# A minibinder against a Bacillus glycosyltransferase

A tryptophan sits at the end of a target strand, with hydrophobic helix residues and an acidic loop making up much of the surrounding site. The target is a glycosyltransferase family 2 protein from the Bacillus subtilis group, possibly a single domain of it, and the binder has 90 residues. All structures and binding changes here come from computation on predicted interfaces, not from measurement.

Target sequence: MYKPCDKKTIVSFTMVKNEADIIEVFIRYNLKFLDHMFISINRPNDETRTILQNLLNEGLPITLWEDDDPSFEQNKKTTEAYHKISKEFNFDAIIFWTPMSLYMEI

Starting binder: QRFIIINFTPELAAEFLKRKGNDDFREFARLRREYRQELRKDDDDDEDDEERRRRRRRLRMRMLLAWLKLQDKLIDEIIELIDEALAARQ

Co-folded model of the target and the binder:
């Protein structure tokens, strides 16, 4: 579909681990407002990776990558993700959303 | 290209929505309290671990659904902030 020159491209970055119960709903809802979601998968031991791969295969506008680093370095990893995304993609705004932050202190 | 970066934490979101004063925020806050109480609950009644895990998963989904209802308003506010910031740039 053609979009005028004043279209804004809004994307997000999210780090996930064991979110199999909520991740599909989270992604499908956010894609109603976002043009693309970038998702870093950090060593899950549930069905999180499988669900995300199925969503990618469905053709949803998401990008997945694996993060094998077990360390909790959220600020560093977020900064690295921003630089990686900025080098490869054009966007006007990026939102850093974390679904687990809704449930904090678990 | 100029970028707008939003670090969106639940504390920031809660403050933003609380200032707007809506019943959806109160419902999310109620469910969050219920979930946190469930996490602190001792298993004194011989409940097995699997039933406890299922109950906790159900509460997580209820919280997510309440959050997504709030998020619909929050997305509108975020888009307005983005529009204002982009318009302020010449």
């Amino acid at each position: 579909m053609y979009k005028p020159c004043d279209k804004k491209t809004i994307v997000s970055f999210t780090m996930v681990k064991n979110e199999a119960d909520i991740i599909e709903v989270f992604i499908r809802y956010n894609l109603k407002f976002l043009d693309h979601m970038f998702i870093s998968i950090n060593r899950p031991n549930d069905e999180t990776r499988t669900i995300l791969q199925n969503l990618l295969n469905e053709g949803l506008p998401i990008t997945l990558w694996e993060d094998d680093d077990p360390s909790f370095e959220q600020n560093k990893k977020t900064t690295e993700a921003y630089h990686k995304i900025s080098k490869e993609f054009n966007f006007d705004a990026i939102i850093f959303w974390t679904p687990m932050s809704l449930y904090m202190e678990i | 290209q100029r970028f707008i970066i939003i670090n969106f934490t639940p504390e920031l979101a809660a403050e933003f929505l609380k200032r707007k004063g809506n019943d959806d925020f109160r419902e999310f806050a109620r469910l969050r309290r219920e979930y946190r109480q469930e996490l602190r609950k001792d298993d004194d009644d011989d409940e097995d671990d699997e039933e406890r895990r299922r109950r906790r998963r159900r509460l997580r989904m209820r919280m997510l659904l309440a959050w997504l209802k709030l998020q619909d308003k929050l997305i509108d506010e975020i888009i307005e902030l983005i529009d204002e910031a982009l318009a302020a740039r010449q």

The binder's strand pairs with target D92, I94 and F96, while its second helix runs from the target's acidic E19 and D21, past W97, to K8. Each trial mutates the parent, the best binder so far, and is compared with it.

## The second helix and its salt bridges

Following R32N/D83E, the binder is predicted to bind less tightly. Binder D83 forms a salt bridge with target K8, which glutamate fails to keep despite its matching charge. Position 32 only grazes the target before and after, so the lost bridge is the likelier cause, although binder I4 also leaves target A93.

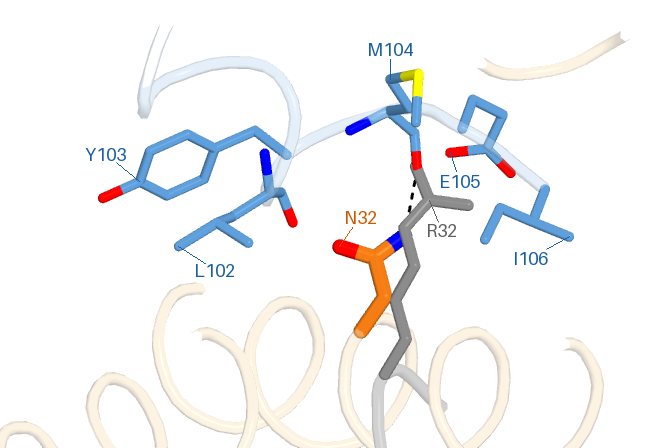
R32N, with the old side chain gray, the new one orange, and target residues including Y103 and M104 blue. Dashes in these pictures mark polar contacts in a single prediction; the text counts only contacts that most of the models share.

For F3Y/Q71S/I75Q/D83Q, predicted binding is far lower. In the parent, these positions respectively meet target F91, hydrogen-bond to N30, cover F33 and W97, and pair with K8. The variant has no reliable placement, so lost hydrophobic cover and lost polar bonds are both suspects.

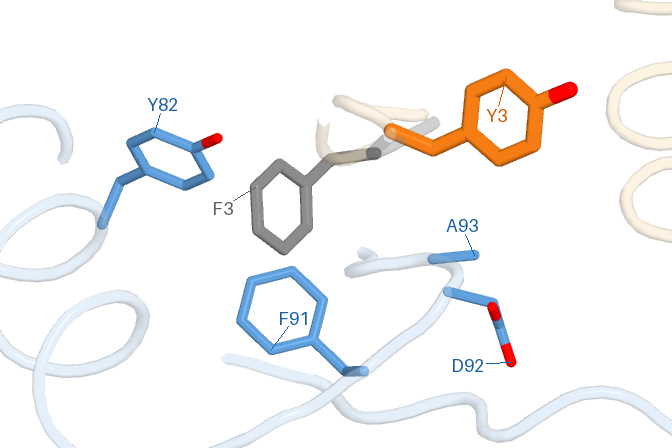
F3Y beside target Y82, F91 and D92.

Y35E/R60K probably leaves the binder with a weaker modelled grip. Binder R60 bridges target E19 and D21, whereas binder Y35 has no lasting partner. Lysine may span two carboxylates less well, and the added glutamate may be repelled, but the new pose is too uncertain to tell.

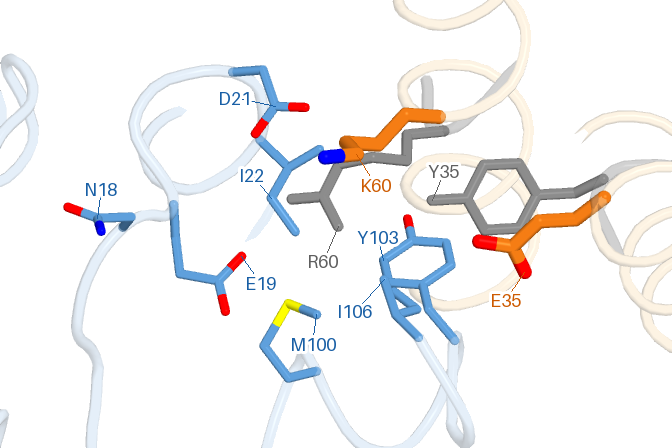
R60K and Y35E laid onto the parent's pose, with target E19, D21 and Y103.

## The strand and the hydrophobic face

I5L/F8K/L64E/D72Q is a large predicted loss for binding. Binder F8 rests on target W97, and binder L64 on target I22 and V25. Putting charges into both greasy patches is plausibly costly, though no dependable structure emerges to show it.

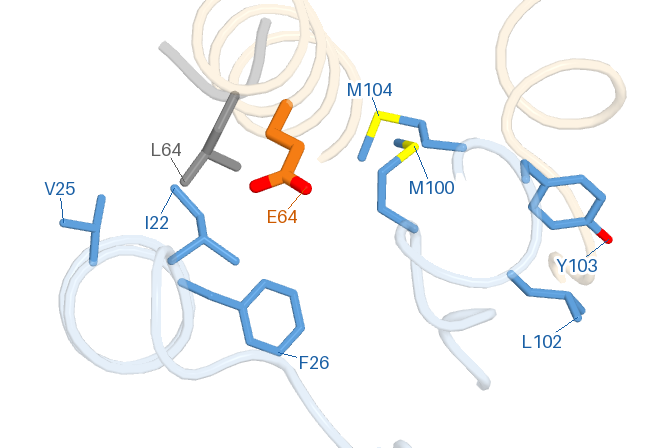
L64E with target I22, V25 and F26.

The short version for F8L/R32Q/Q71Y/I79V: likely no change in predicted binding. Binder L8 keeps the backbone bond to target F96 and the packing on W97. Binder Y71 preserves the hydrogen bond to target N30 and adds Y29, while binder V79 reaches target F33. The extra contacts bring no net benefit, and the parent stays.

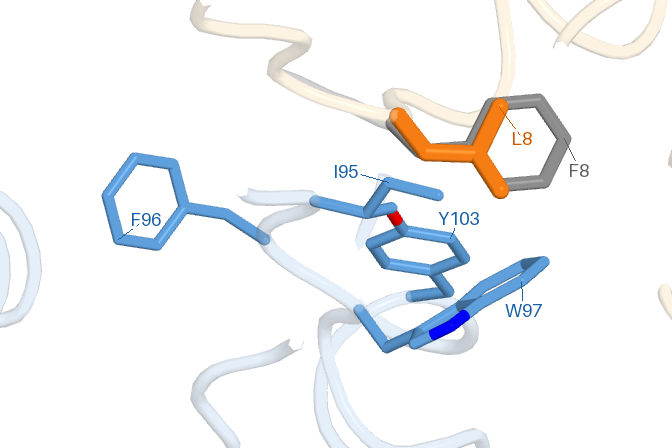
F8L beside target F96, W97 and Y103.

Introducing L64A/I78H sharply decreases computed affinity. Alanine is probably too short to replace leucine against target I22 and V25, and histidine brings polarity where binder I78 brushes target I95 and W97. Without a trustworthy pose, either could be responsible.

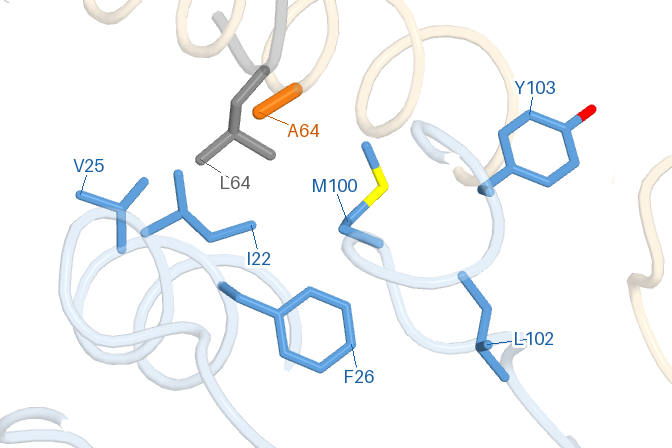
L64A with target I22, V25 and F26.

Following R57K/I78R, the binder is expected to bind far less tightly, and its placement becomes uncertain. Binder R57 only skims target D21, and lysine keeps its charge. I suspect the arginine beside target I95 and W97: even a lightly touching position may need to stay nonpolar.

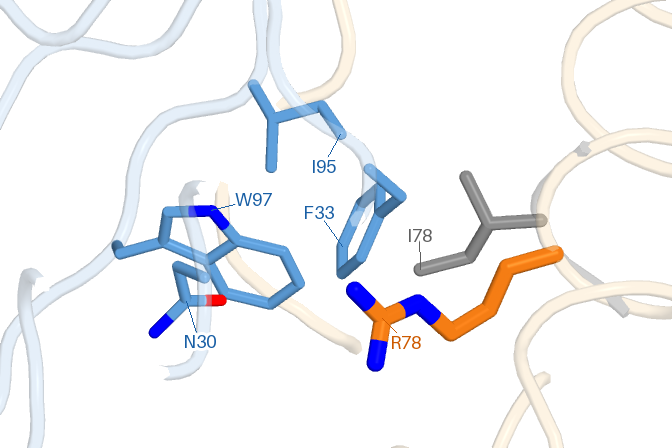
I78R among target F33, I95 and W97.

For I5N/Y35H, predicted binding is steady. Binder position 5 keeps target F96 but loses Y82, while binder H35, unlike the tyrosine, packs against target M104 and hydrogen-bonds to its backbone. The effects may cancel, or both may be small.

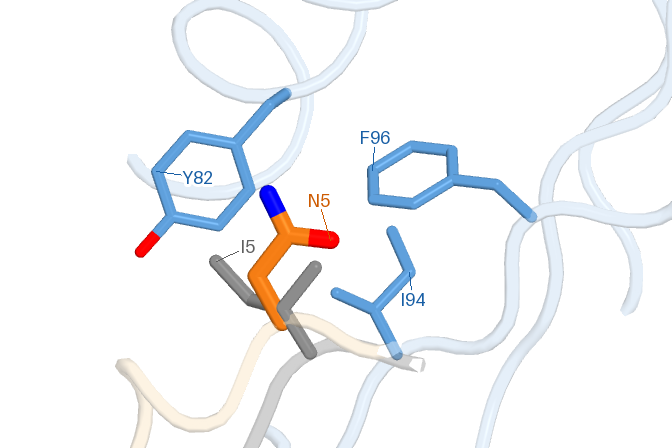
I5N beside target Y82, I94 and F96.

F3P/N7F/R36E/I75F probably leaves modelled binding just as tight. Binder P3 keeps target F91 and adds Y82, and binder F7 turns a glancing contact into packing on target T78 and F96. Position 75 holds target F33 but trades W97 for L34. The starting design remains the parent.

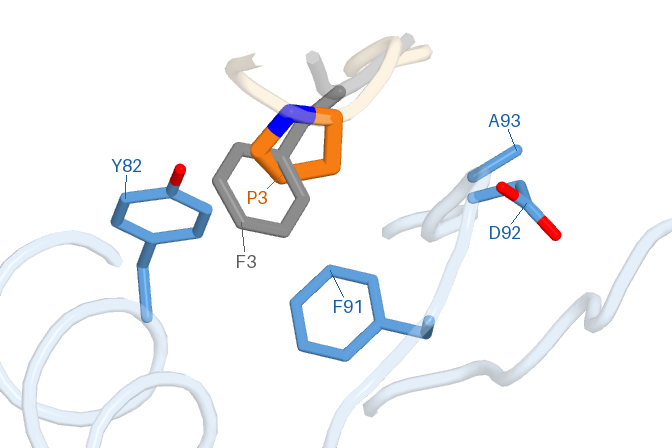
F3P beside target Y82 and F91.

Y35W/M63F is predicted to be binding-neutral. Both positions go from little or no contact to lying against target M104, and binder F63 also meets target Y103. The contacts do not explain why this added packing earns nothing.

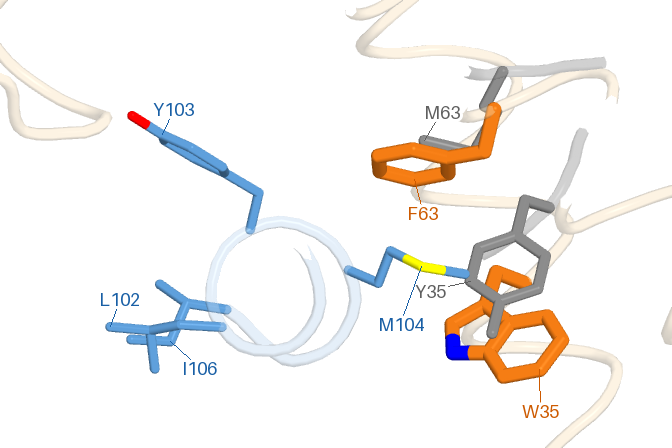
M63F and Y35W with target Y103 and M104.

The short version for Q1Y/I5H/M63F/I82V: worse predicted binding. M63F was tolerated alongside Y35W, so suspicion falls more on the isoleucines. Binder I5 covers target Y82 and F96, and binder I82 fits against target K8, I10 and A93. More polar or shorter replacements may fit poorly, but the variant cannot be placed with confidence.

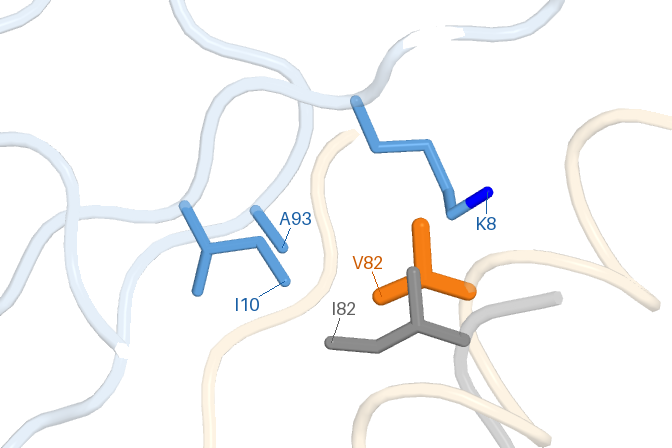
I82V beside target K8, I10 and A93.

Introducing R26D/I75W increases computed affinity, and this variant becomes the parent. Position 26 has no stable target contact either way. Binder W75 keeps target F33 and packs on I95 in place of W97, while binder R32 settles against target M104. The broad indole plausibly fills the space between target helix and strand better than isoleucine or phenylalanine, though it is not tested alone.

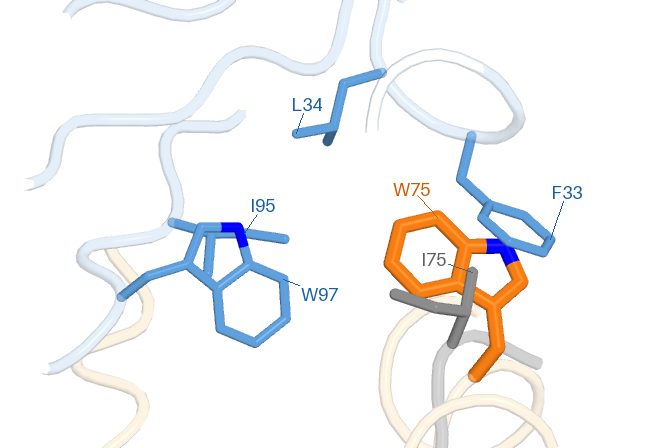
I75W among target F33, L34, I95 and W97.

## The strand's end and the first helix

Following F8W/R19G, the binder is expected to bind as tightly as its parent, which stays. Binder W8 keeps target F96 and W97 but drops a backbone bond to Y103, and position 19 remains out of contact. The strand's other end loosens, losing the bond from binder I4 to target D92, perhaps offset by new packing on target F91 and T98 from binder R2 and T9.

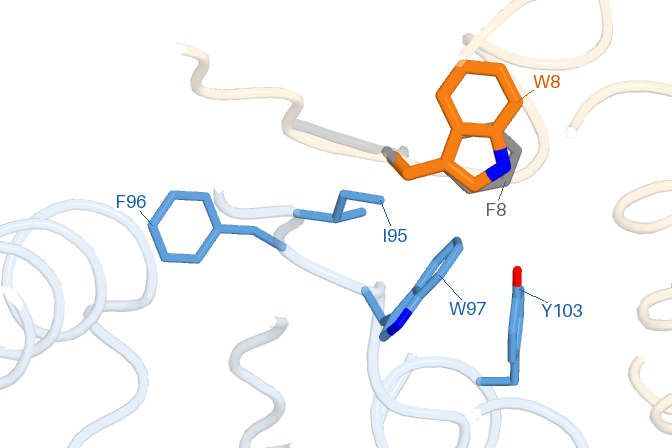
F8W beside target F96, W97 and Y103.

For F3P/F8I/M61E/L86M, predicted binding is higher, and all four mutations carry forward. Binder P3, I8 and M86 preserve their predecessors' packing, but E61 gives up target I22 and V25. The pose shifts: binder R32 takes over from R60 in bridging target E19 and D21, and binder F25 meets target Y103. Recruiting the first helix may explain the gain, but no single mutation can claim it.

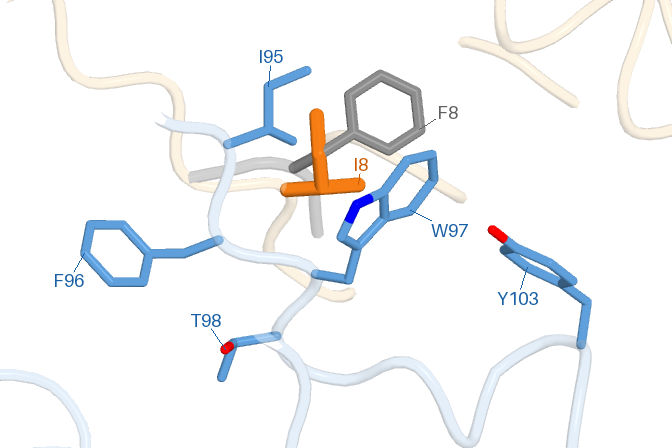
F8I beside target F96, W97 and T98.

N7F/I8W/P10E/R32E probably leaves modelled binding far weaker. Reversing the charge at binder position 32 removes its bridges to target E19 and D21 and presumably repels that loop. The pose shifts, and binder F25, Y35 and R36 lose contacts. Binder R60 returns to target D21, and binder F7 and E10 add packing, evidently without compensating.

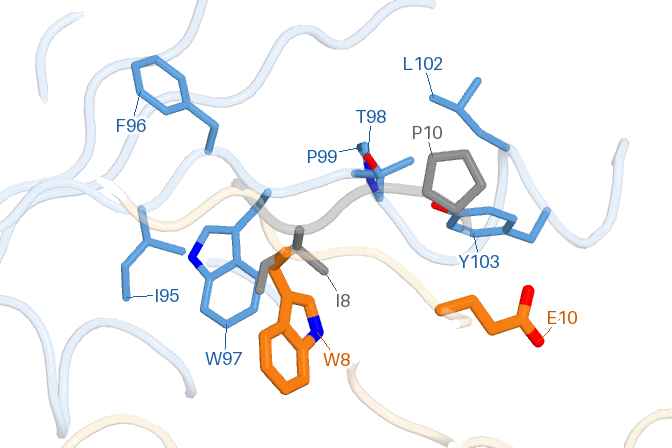
I8W and P10E with target W97, L102 and Y103.

I5V/I8W is a predicted gain for binding and gives the new parent. Binder W8 keeps the strand pairing and spans target W97 and Y103, where isoleucine packed only on W97. Binder V5 trades target Y82 for I94, and binder L17 reaches target I106. Since tryptophan here also appears in a neutral and a much poorer variant, any benefit seems to depend on pose and accompanying mutations.

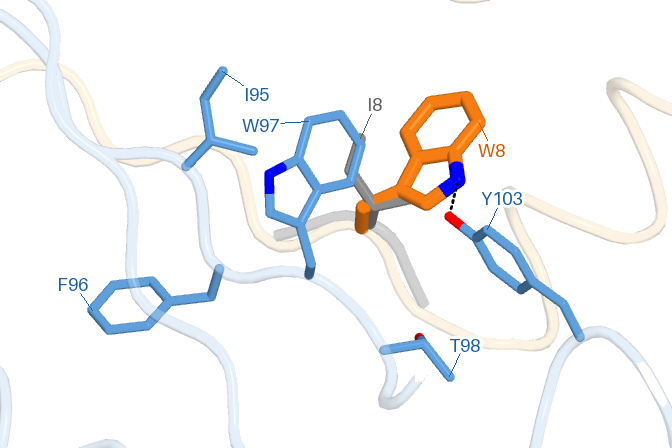
I8W beside target F96, W97 and Y103.

The short version for W8F/F28L/R60L/L74W: much worse predicted binding. Binder positions 8 and 28 keep their partners, but W74 abandons target W97 for Y103. Binder L60 puts a hydrocarbon against target D21, and binder R32 loses its bridge to target E19. Crowding near the strand and poorer charge pairing are both reasonable explanations.

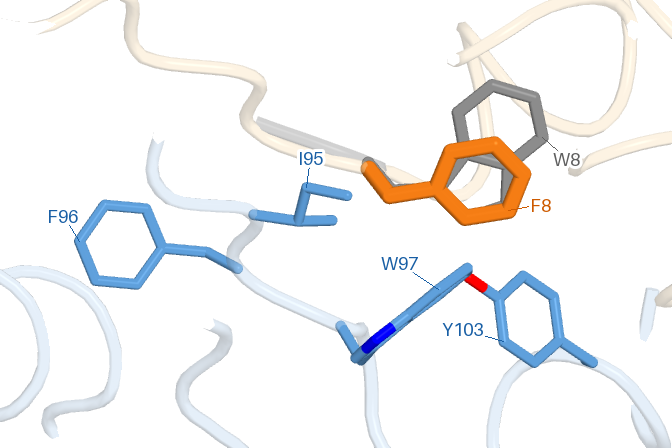
W8F beside target F96, W97 and Y103.

Introducing F25V/D72E decreases computed affinity. The ring of binder F25 lies on target Y103 and M104, which valine does not reach, and binder L17 also loses target I106. Position 72 scarcely meets target Y29 with either acid, so the missing ring is the likelier cause.

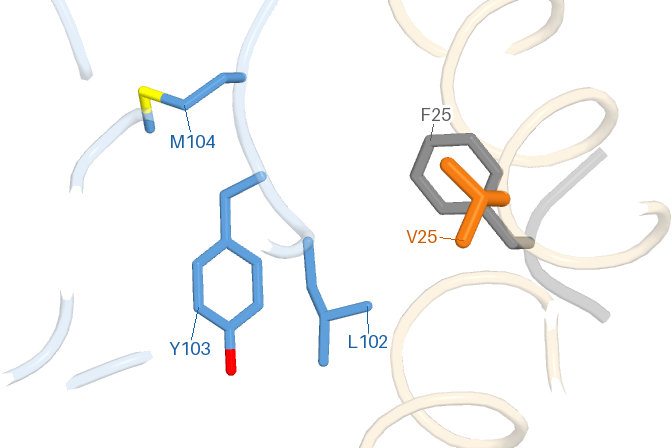
F25V with target L102, Y103 and M104.

## The whole interface

The best design is the one produced by I5V/I8W. It carries F3P/I5V/F8W/R26D/M61E/I75W/L86M relative to the start and is predicted to bind far better, with a confidently modelled interface.

Final binder: QRPIVINWTPELAAEFLKRKGNDDFDEFARLRREYRQELRKDDDDDEDDEERRRRRRRLRERMLLAWLKLQDKLWDEIIELIDEAMAARQ

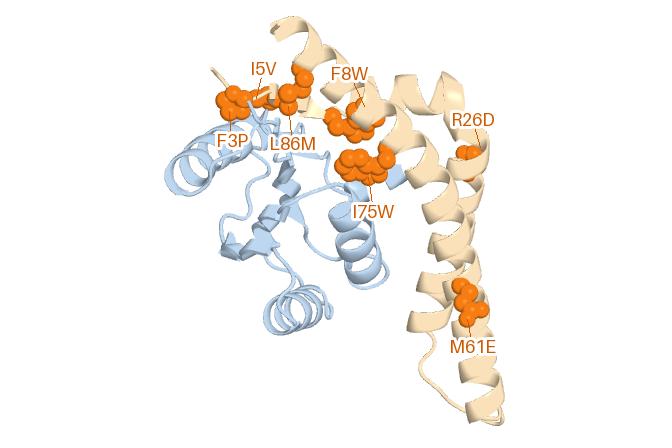
The final complex, with the target pale blue, the binder pale orange, and side chains that differ from the start as orange spheres.

The predictions favor a strand in which binder positions 4, 6 and 8 pair with the backbone of target D92, I94 and F96. Position 8 accepts several hydrophobic side chains against target W97, with tryptophan also reaching Y103 in the final pose. On the second helix, they favor leucine at 64 against target I22 and V25, tryptophans at 67 and 75 along the target helix bearing Y29, and aliphatic residues at 74, 78 and 82.

On the first helix, they favor an aromatic ring at 25 against target Y103 and M104, and arginines at 32 and 36 facing target E19 and D21. They argue against an acid facing that loop, and against charged or undersized residues in the hydrophobic face. Most of these preferences are inferred from grouped mutations, and extra contacts alone do not assure better predicted binding.